The target is nitrous oxide reductase from Flavobacteriaceae, possibly a single domain of it.

Target sequence: MKNRIVIFIAVLFLSCTPKPEKIEYGLDTCHYCKMNIVEKVHASEAVTKKGRVYKYDAIECMISDSNEVSPEKVALYLVMDLELPGDFIDARQATYLISEAIPSPMNAFLSAFKNKTDALEAAREHKGEVFSWEEIRNKKLLE

Starting minibinder sequence: DEFIYRRYQEYKKIYRKLFILIKKGLASKEIKLLADFYREQANILKLILHKNPKSKIFRKFFGIQ

Structure prediction before any mutation:
Amino acid sequence: MKNRIVIFIAVLFLSCTPKPEKIEYGLDTCHYCKMNIVEKVHASEAVTKKGRVYKYDAIECMISDSNEVSPEKVALYLVMDLELPGDFIDARQATYLISEAIPSPMNAFLSAFKNKTDALEAAREHKGEVFSWEEIRNKKLLE
Amino acid sequence: DEFIYRRYQEYKKIYRKLFILIKKGLASKEIKLLADFYREQANILKLILHKNPKSKIFRKFFGIQ
């Protein structure tokens, strides 16, 4: 009896892969700014190595919150592709655009793109500036 | 639709300014109460825009193409 309980508990711990959670738009709130999450194209998540999911209404909220927590504890940073929103994409591999023509929920005017080519085209069309993850994560977006 | 979106943008800008003061530890209790008020007003307007999926403003900025 006792050995079967221990084996069952050990099997449960083998499934500890960090993964995103589905956002319930209009119901979930941003962990950082506390506003309701309704803009799919600007939604973002941080997933810790222990599997806790933080949901954000804006990329600027996720980045600002990450500056207040240890980044070594985060397994996944996740954003949406502005061009084709769907499944989350890896924020560290995305290309970022700041353009006043594309409002974002906390007014950093920050959007993400899966493909750098799409970001560069949007920057030309809307008079914006393009950034890598390393560049954007070091900006003061909400001061 | 246009009126609601402009009002949403106005309340959101006010909330952002108040929120930054709160994060810097510079907000009085009165400022925190104002922040709560503008956050809730912006949320109400945002939810109205979200529930109107035929709006060109909603489709362009809220991610439904």

Every structure and binding outcome here comes from prediction, and none has been measured.

What do R6E and I20K do to the starting design? Both lie in binder helix 1, where Arg6 has no lasting target contact and Ile20 rests against target Leu142 and Glu143. The pair is predicted to be damaging. Glu6 also stays clear of the target, Lys20 only grazes its partners, and binder Arg16 loses its contact with Leu142. That patch may prefer a nonpolar neighbour.

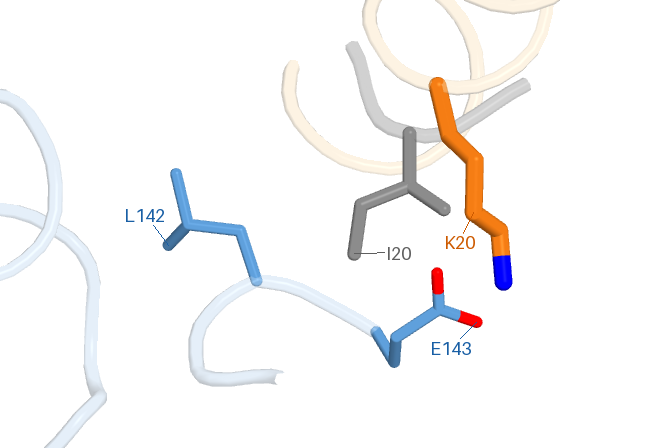
I20K beside target Leu142 and Glu143, with the old side chain gray, the new one orange and target residues blue. Throughout, dashed lines are the polar contacts of just the one model drawn; the text counts only contacts that most of the models share.

How does the binder respond to K12R, L47E and G63A? Lys12 lies against target Pro105 and hydrogen-bonds to Asn107 and the Ser104 backbone. Leu47, in helix 2, meets target Gly26, while loop residue Gly63 skims Val41 and Pro85. This variant is predicted to be damaging. Ala63 reaches target Tyr25, but Arg12 drops the Asn107 bond and Glu47 hardly engages. Lost bonds from binder Asn43 and Phe62 suggest a wider disturbance.

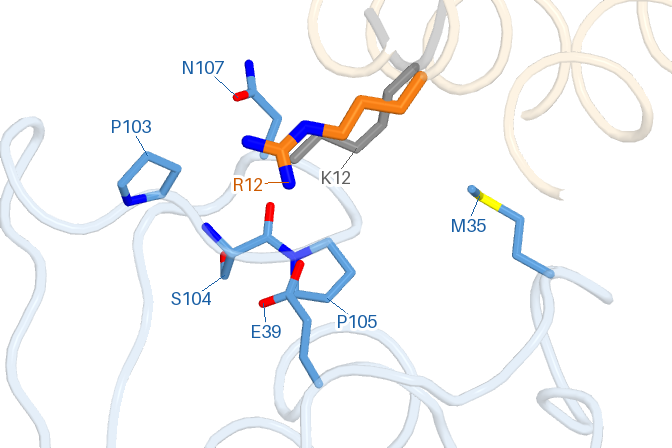
K12R near target Ser104, Pro105 and Asn107.

What follows from K23G, R39Y and F61V? Lys23 leans on target Tyr32 and forms a salt bridge with Glu68. Arg39 covers target Lys34 and Met35, and Phe61, in helix 3, meets Ile102 and Pro103. The combination is predicted to be severely damaging, and no reliable binding arrangement emerges. Glycine cannot form the salt bridge and tends to loosen helices, though any of these mutations could contribute.

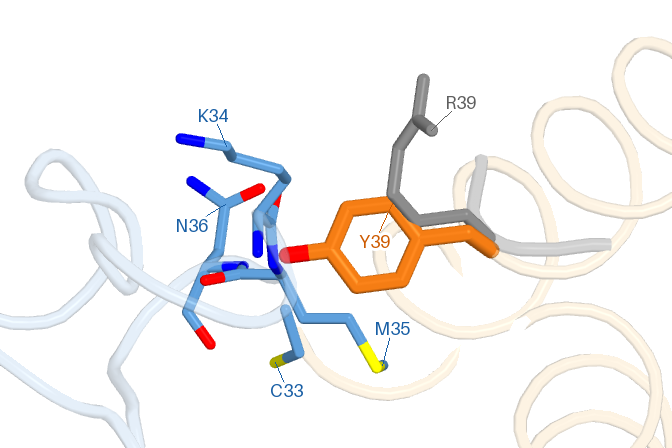
R39Y near target Lys34 and Met35, with the variant overlaid on the earlier design's pose.

Where do Y15H, F19Y and F61L lead? Tyr15 hydrogen-bonds to the target's Cys33 backbone and touches Met35 and Met106. Phe19 sits against target Tyr32, Cys33 and Met106, and Phe61 against Ile102 and Pro103. Together the mutations are predicted to be damaging. His15 loses the bond and only brushes the methionines, while Tyr19 keeps just Tyr32, adding a bond to its backbone. Leu61 shifts to target Glu39 and Val41 and gains backbone bonds, apparently too little to offset the thinner cover of the sulfur-containing residues.

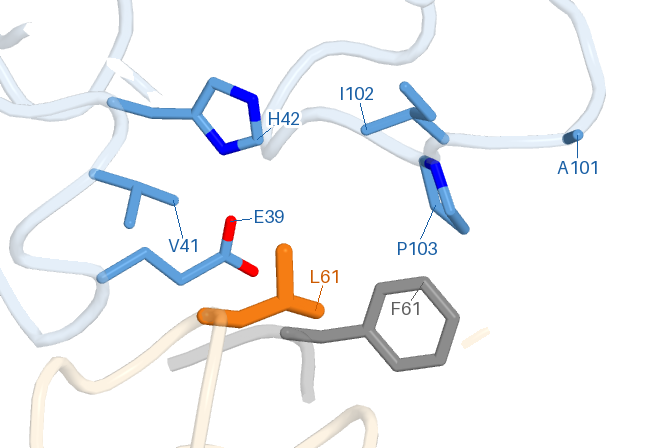
F61L among target Glu39, Val41, Ile102 and Pro103.

What about I20K, K23F and H50A? Ile20 contacts target Leu142 and Glu143, Lys23 engages Tyr32 and Glu68, and His50 rests on Val38. The result is predicted to be severely damaging, with no dependable placement of the binder. Both variants that remove Lys23 end this way, hinting that its charge matters, although neither changes it alone.

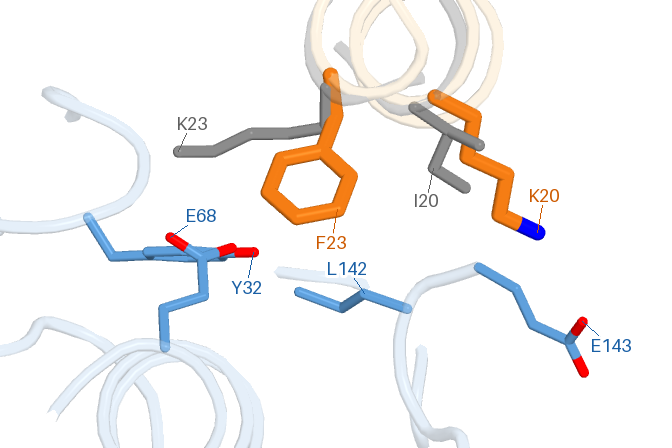
K23F and I20K near target Tyr32, Glu68, Leu142 and Glu143, with the variant overlaid on the earlier design's pose.

How do K12R, R39W and F61S fare? Lys12 binds along target Ser104, Pro105 and Asn107, Arg39 spans Lys34 and Met35, and Phe61 meets Ile102 and Pro103. This set is predicted to be damaging. Arg12 keeps the Asn107 bond but moves its backbone bond to Pro105. Trp39 loses Met35, and Ser61 only skims target residues 39 to 41, so reduced nonpolar contact is a plausible cause.

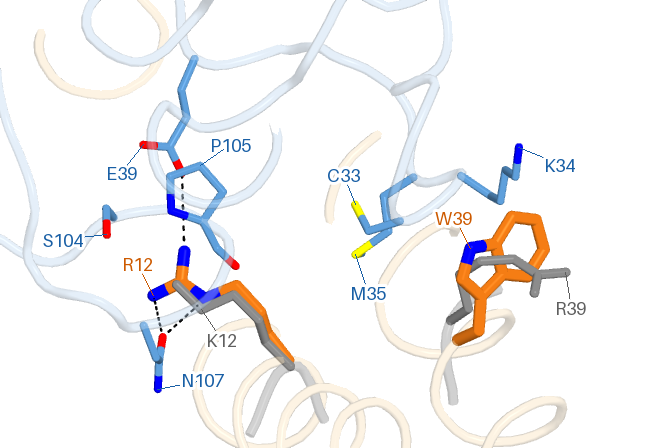
K12R and R39W near target Lys34, Met35, Pro105 and Asn107.

What comes of K13E and N43D? Lys13 just brushes target Asn107. Asn43, in helix 2, lies against target Met35 and Asn36, hydrogen-bonding to both the backbone and side chain of Asn36. The pair is predicted to be advantageous and becomes the baseline. Glu13 gains a hydrogen bond to Asn107, while Asp43 keeps everything except the side-chain bond. Binder Arg16 loses its bonds to the target backbone. The new Asn107 bond may help, as may less charge repulsion within this lysine-rich binder.

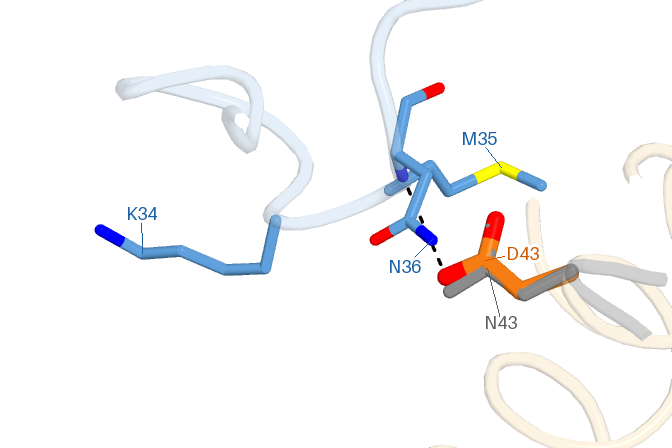
N43D beside target Lys34, Met35 and Asn36.

How does this baseline take Y15M, R16Y and Q65K? Tyr15 bonds to the target's Cys33 backbone and touches Met35, Arg16 lies along Met106, and terminal Gln65 grazes Val41. The variant is predicted to be severely damaging. Tyr16 adds contacts with target Asn107 and Glu143, and Lys65 skims Leu82 and Glu83. However, Met15 cannot make the Cys33 bond, and binder Lys12 loses its Ser104 bond and close fit with Pro105. Those losses probably outweigh the additions.

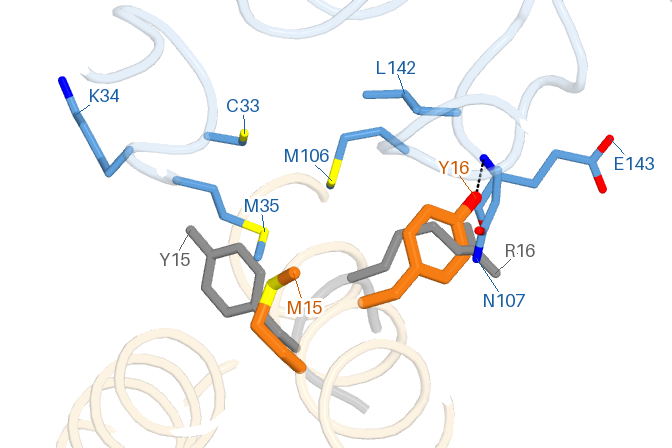
R16Y and Y15M near target Cys33, Met35, Met106, Asn107 and Glu143.

What is the effect of Y5H, R39Q and I64V? Tyr5 lightly touches target Pro103, Arg39 covers Lys34 and Met35, and Ile64, in the tail, contacts Leu82. These mutations are predicted to be highly damaging. His5 and Val64 make no lasting contact, and Gln39 exchanges its cover for a bond to the Lys34 backbone. The shorter side chains seem to leave too much target surface bare.

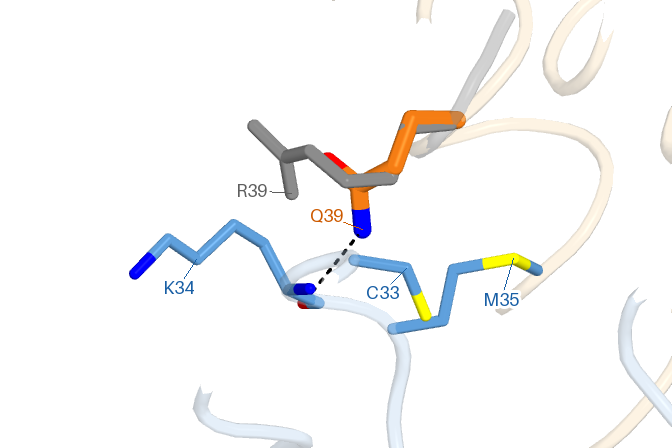
R39Q near target Cys33, Lys34 and Met35.

What happens with F19D, L47I and F62W? Phe19 sits against target Tyr32 and Cys33, Leu47 against Gly26, and Phe62 against Glu39. The trio is predicted to be severely damaging. Trp62 also reaches target Val38, but Asp19 and Ile47 make only glancing contact, and binder Lys23 loses its salt bridge to Glu68. A short, charged aspartate is probably a poor substitute for a ring on this largely nonpolar patch.

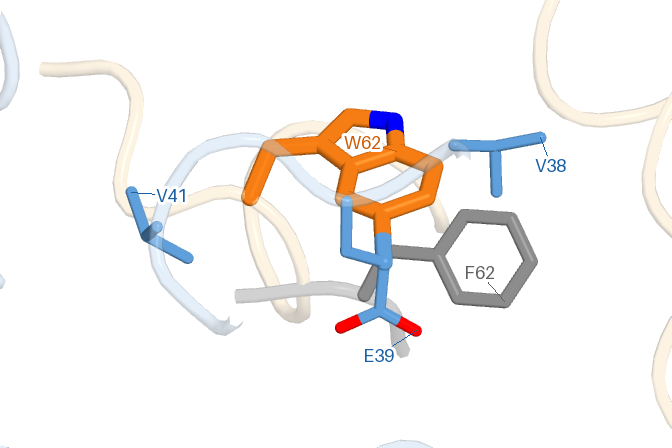
F62W near target Val38, Glu39 and Val41, with the old binder overlaid on the new pose.

What do K12Q, Y15F and R39A bring? Lys12 hydrogen-bonds to target Asn107 and the backbone of Ser104 and Pro105. Tyr15 bonds to the Cys33 backbone, and Arg39 covers Lys34 and Met35. The combination is predicted to be severely damaging. Gln12 keeps only the Pro105 bond, Phe15 lacks the hydroxyl that reached Cys33, and Ala39 loses Lys34. All three touch Met35, suggesting that nonpolar contact there cannot replace the polar anchors.

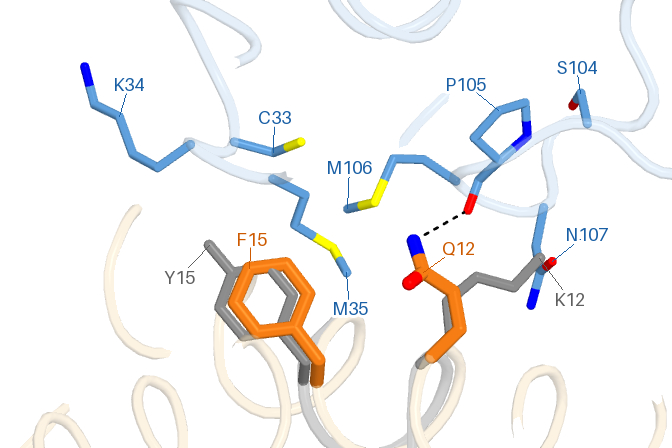
K12Q and Y15F near target Cys33, Met35, Ser104, Pro105 and Asn107.

How does helix 3 handle I57L and F61I? Ile57 has no persistent target contact, and Phe61 now only grazes target Pro103. The pair is predicted to be tolerated, with essentially no change, and is not carried forward. Leu57 stays away from the target, while Ile61 settles against Glu39. Both swaps preserve hydrophobic character and give up little, which may explain the even result.

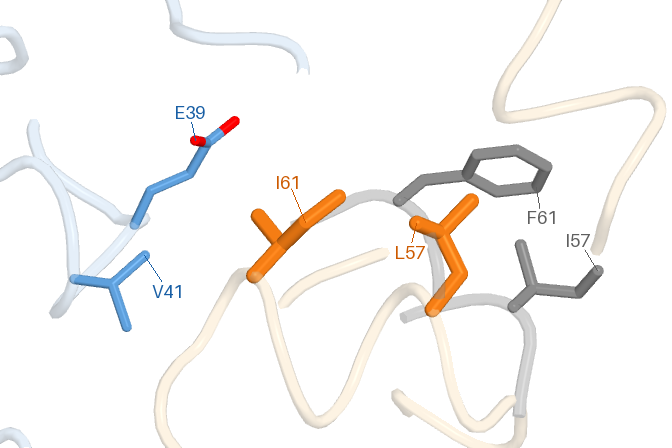
F61I and I57L with target Glu39 and Val41, the old binder overlaid on the new pose.

What if F61I comes with E13S and H50S? Phe61 brushes target Pro103, Glu13 bonds to Asn107, and His50 rests on Val38. This variant is predicted to be advantageous and becomes the baseline. Both serines make only faint contact, but Ile61 fits against target Glu39 and Val41 and forms backbone-to-backbone bonds with Lys40 and Val41. Binder Arg16 also regains its bonds to the Met106 and Leu141 backbone. These gains may explain the result, though F61I brought no benefit alongside I57L and cannot take sole credit.

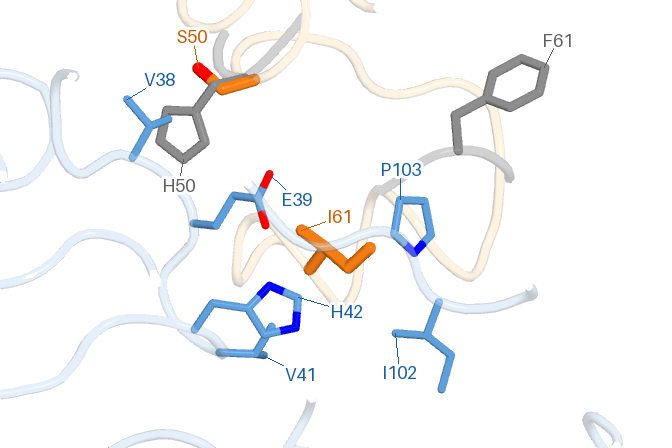
F61I and H50S near target Val38, Glu39 and Val41, with the old binder overlaid on the new pose.

Where do D43L, K46D and F62Y take the design? Asp43 and Lys46 both hydrogen-bond to the target's Asn36 backbone, touching Met35 and Val38 respectively. Phe62 lies against target Val38 and Glu39. The mutations are predicted to be severely damaging. Tyr62 retains those contacts, but both Asn36 bonds vanish and Asp46 sits close to the like charge of Glu39. Lost bonding and repulsion are the likely causes.

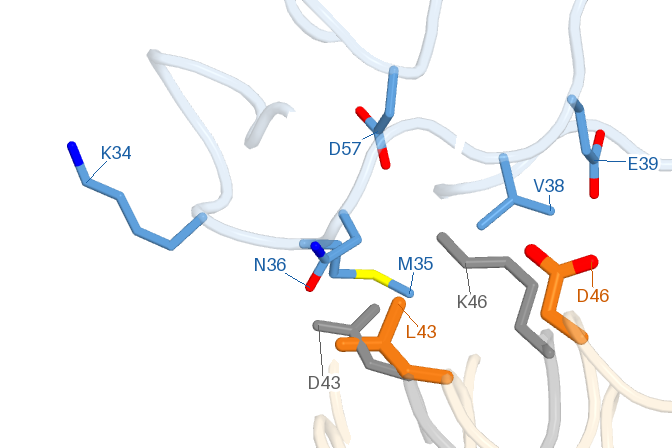
K46D and D43L near target Met35, Asn36, Val38 and Glu39.

And A42S, D43S and F62I? Ala42 skims target Met35, Asp43 holds Met35 and Asn36, and Phe62 covers Val38 and Glu39. This set is predicted to be highly damaging. Ser42 and Ile62 keep similar contacts, while Ser43 retains only a bond to the Asn36 side chain. Binder Phe58 leaves target Pro103, Lys60 leaves Leu82, and Ile61 loses its Lys40 bond, suggesting that helix 3 sits less securely.

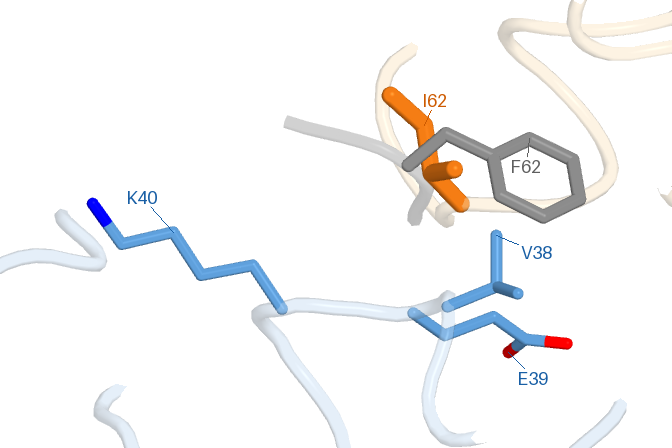
F62I beside target Val38, Glu39 and Lys40.

What results from Q9L, I20A and I61R? Gln9 grazes target Pro103 and Asn107, Ile20 grazes Leu142 and Glu143, and Ile61 holds the stretch from Glu39 to Val41. The variant is predicted to be severely damaging. Arg61 keeps that hold, adding a salt bridge to Glu39 and a bond to the Pro103 backbone. Yet Leu9 and Ala20 lose touch with the target, and binder Phe58 and Lys60 lose Pro103 and Leu82. These scattered losses may matter, but the contacts do not fully explain so large a drop.

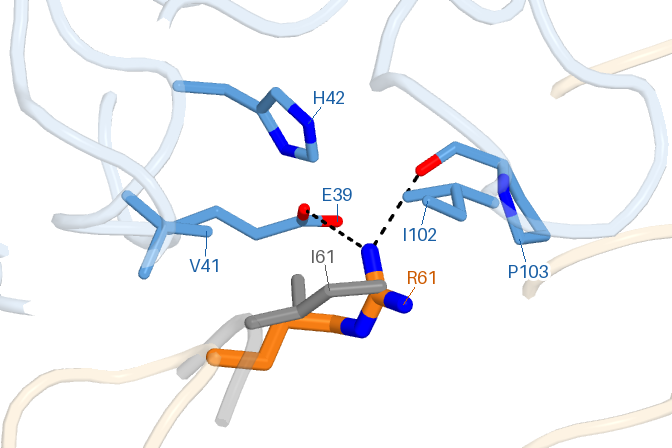
I61R near target Glu39, Val41 and Pro103.

What do S13K and S50G change? Ser13 only brushes target Asn107, and Ser50 only brushes Val38. The pair is predicted to be severely damaging. The replacements touch just as lightly, so local contacts explain little. Elsewhere, binder Tyr8 and Leu47 gain contacts, while Phe58 loses target Pro103 and Ile61 loses its Val41 bond. Glycine may weaken helix 2, and lysine adds charge to an already positive binder.

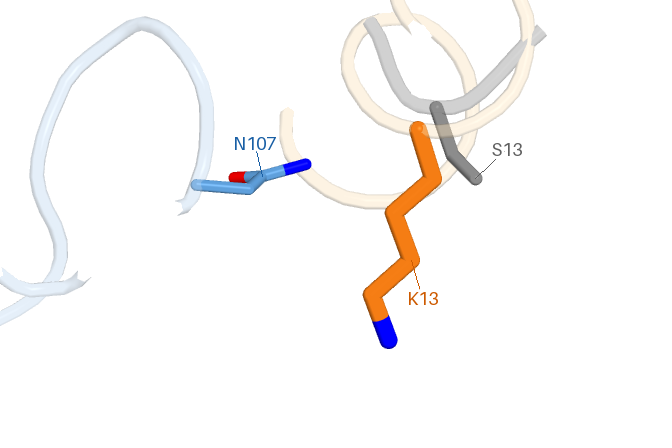
S13K beside target Asn107.

How do S13E, I57L and F58Q play out? Ser13 lightly touches target Asn107, Ile57 skims Ala101 and Ile102, and Phe58 rests on Pro103. The combination is predicted to be advantageous and becomes the baseline. Glu13 restores the Asn107 bond, Leu57 remains peripheral, and Gln58 has no lasting target contact. Binder Gln9 now meets Pro103 and Tyr8 bonds to target Glu39, although Arg16 loses its backbone bonds again. Better engagement by this part of helix 1 may account for the gain.

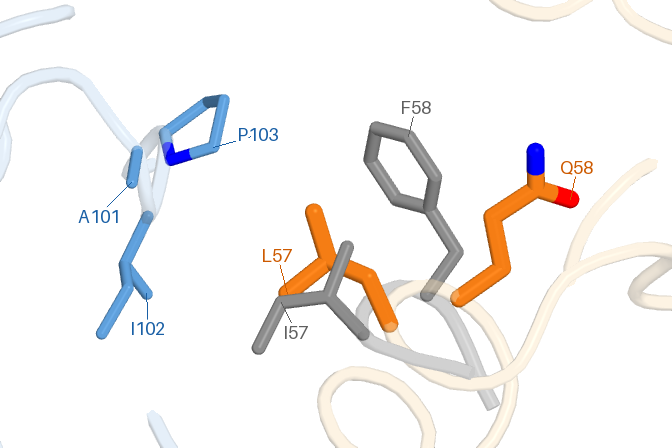
I57L and F58Q near target Ala101, Ile102 and Pro103.

That variant is the best overall, carrying K13E, N43D, H50S, I57L, F58Q and F61I relative to the start. It is predicted to be far better than the starting design, with a confidently modelled interface.

Final sequence: DEFIYRRYQEYKEIYRKLFILIKKGLASKEIKLLADFYREQADILKLILSKNPKSKLQRKIFGIQ

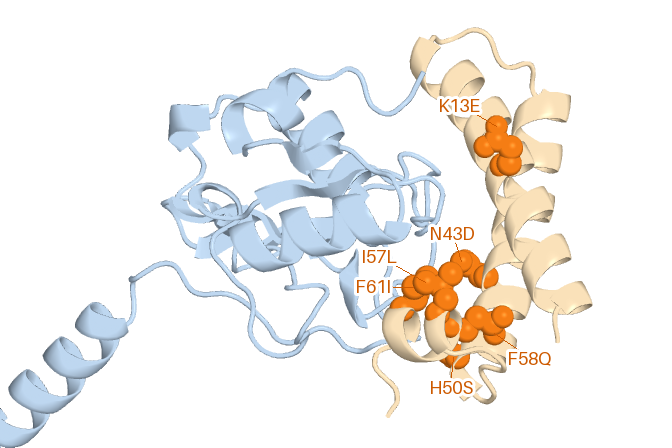
The final complex, with the target pale blue, the binder pale orange and side chains that differ from the start shown as orange spheres.

So what does this target want from a binder? Because mutations came in groups, each preference is an inference. In helix 1, the predictions favor Lys12 for target Ser104, Pro105 and Asn107. They favor aromatic Tyr15 and Phe19 over the patch of Tyr32, Cys33, Met35 and Met106, with the Tyr15 hydroxyl reaching the Cys33 backbone. Nonpolar Ile20 suits target Leu142, and positive Lys23 suits Glu68. Position 13 does well with glutamate bonding to Asn107, though serine also appears in an improved variant.

In helix 2, the predictions favor the long Arg39 across target Lys34 and Met35, with Asp43 and Lys46 bonding to the Asn36 backbone. In helix 3, they favor Lys60 against target Leu82 and Glu83, and hydrophobic Ile61 and Phe62 along Val38 to Val41, where Ile61 pairs backbone to backbone. They disfavor glycine within the helices, acidic residues at binder positions 19 and 46, and giving up established anchors for new contacts elsewhere.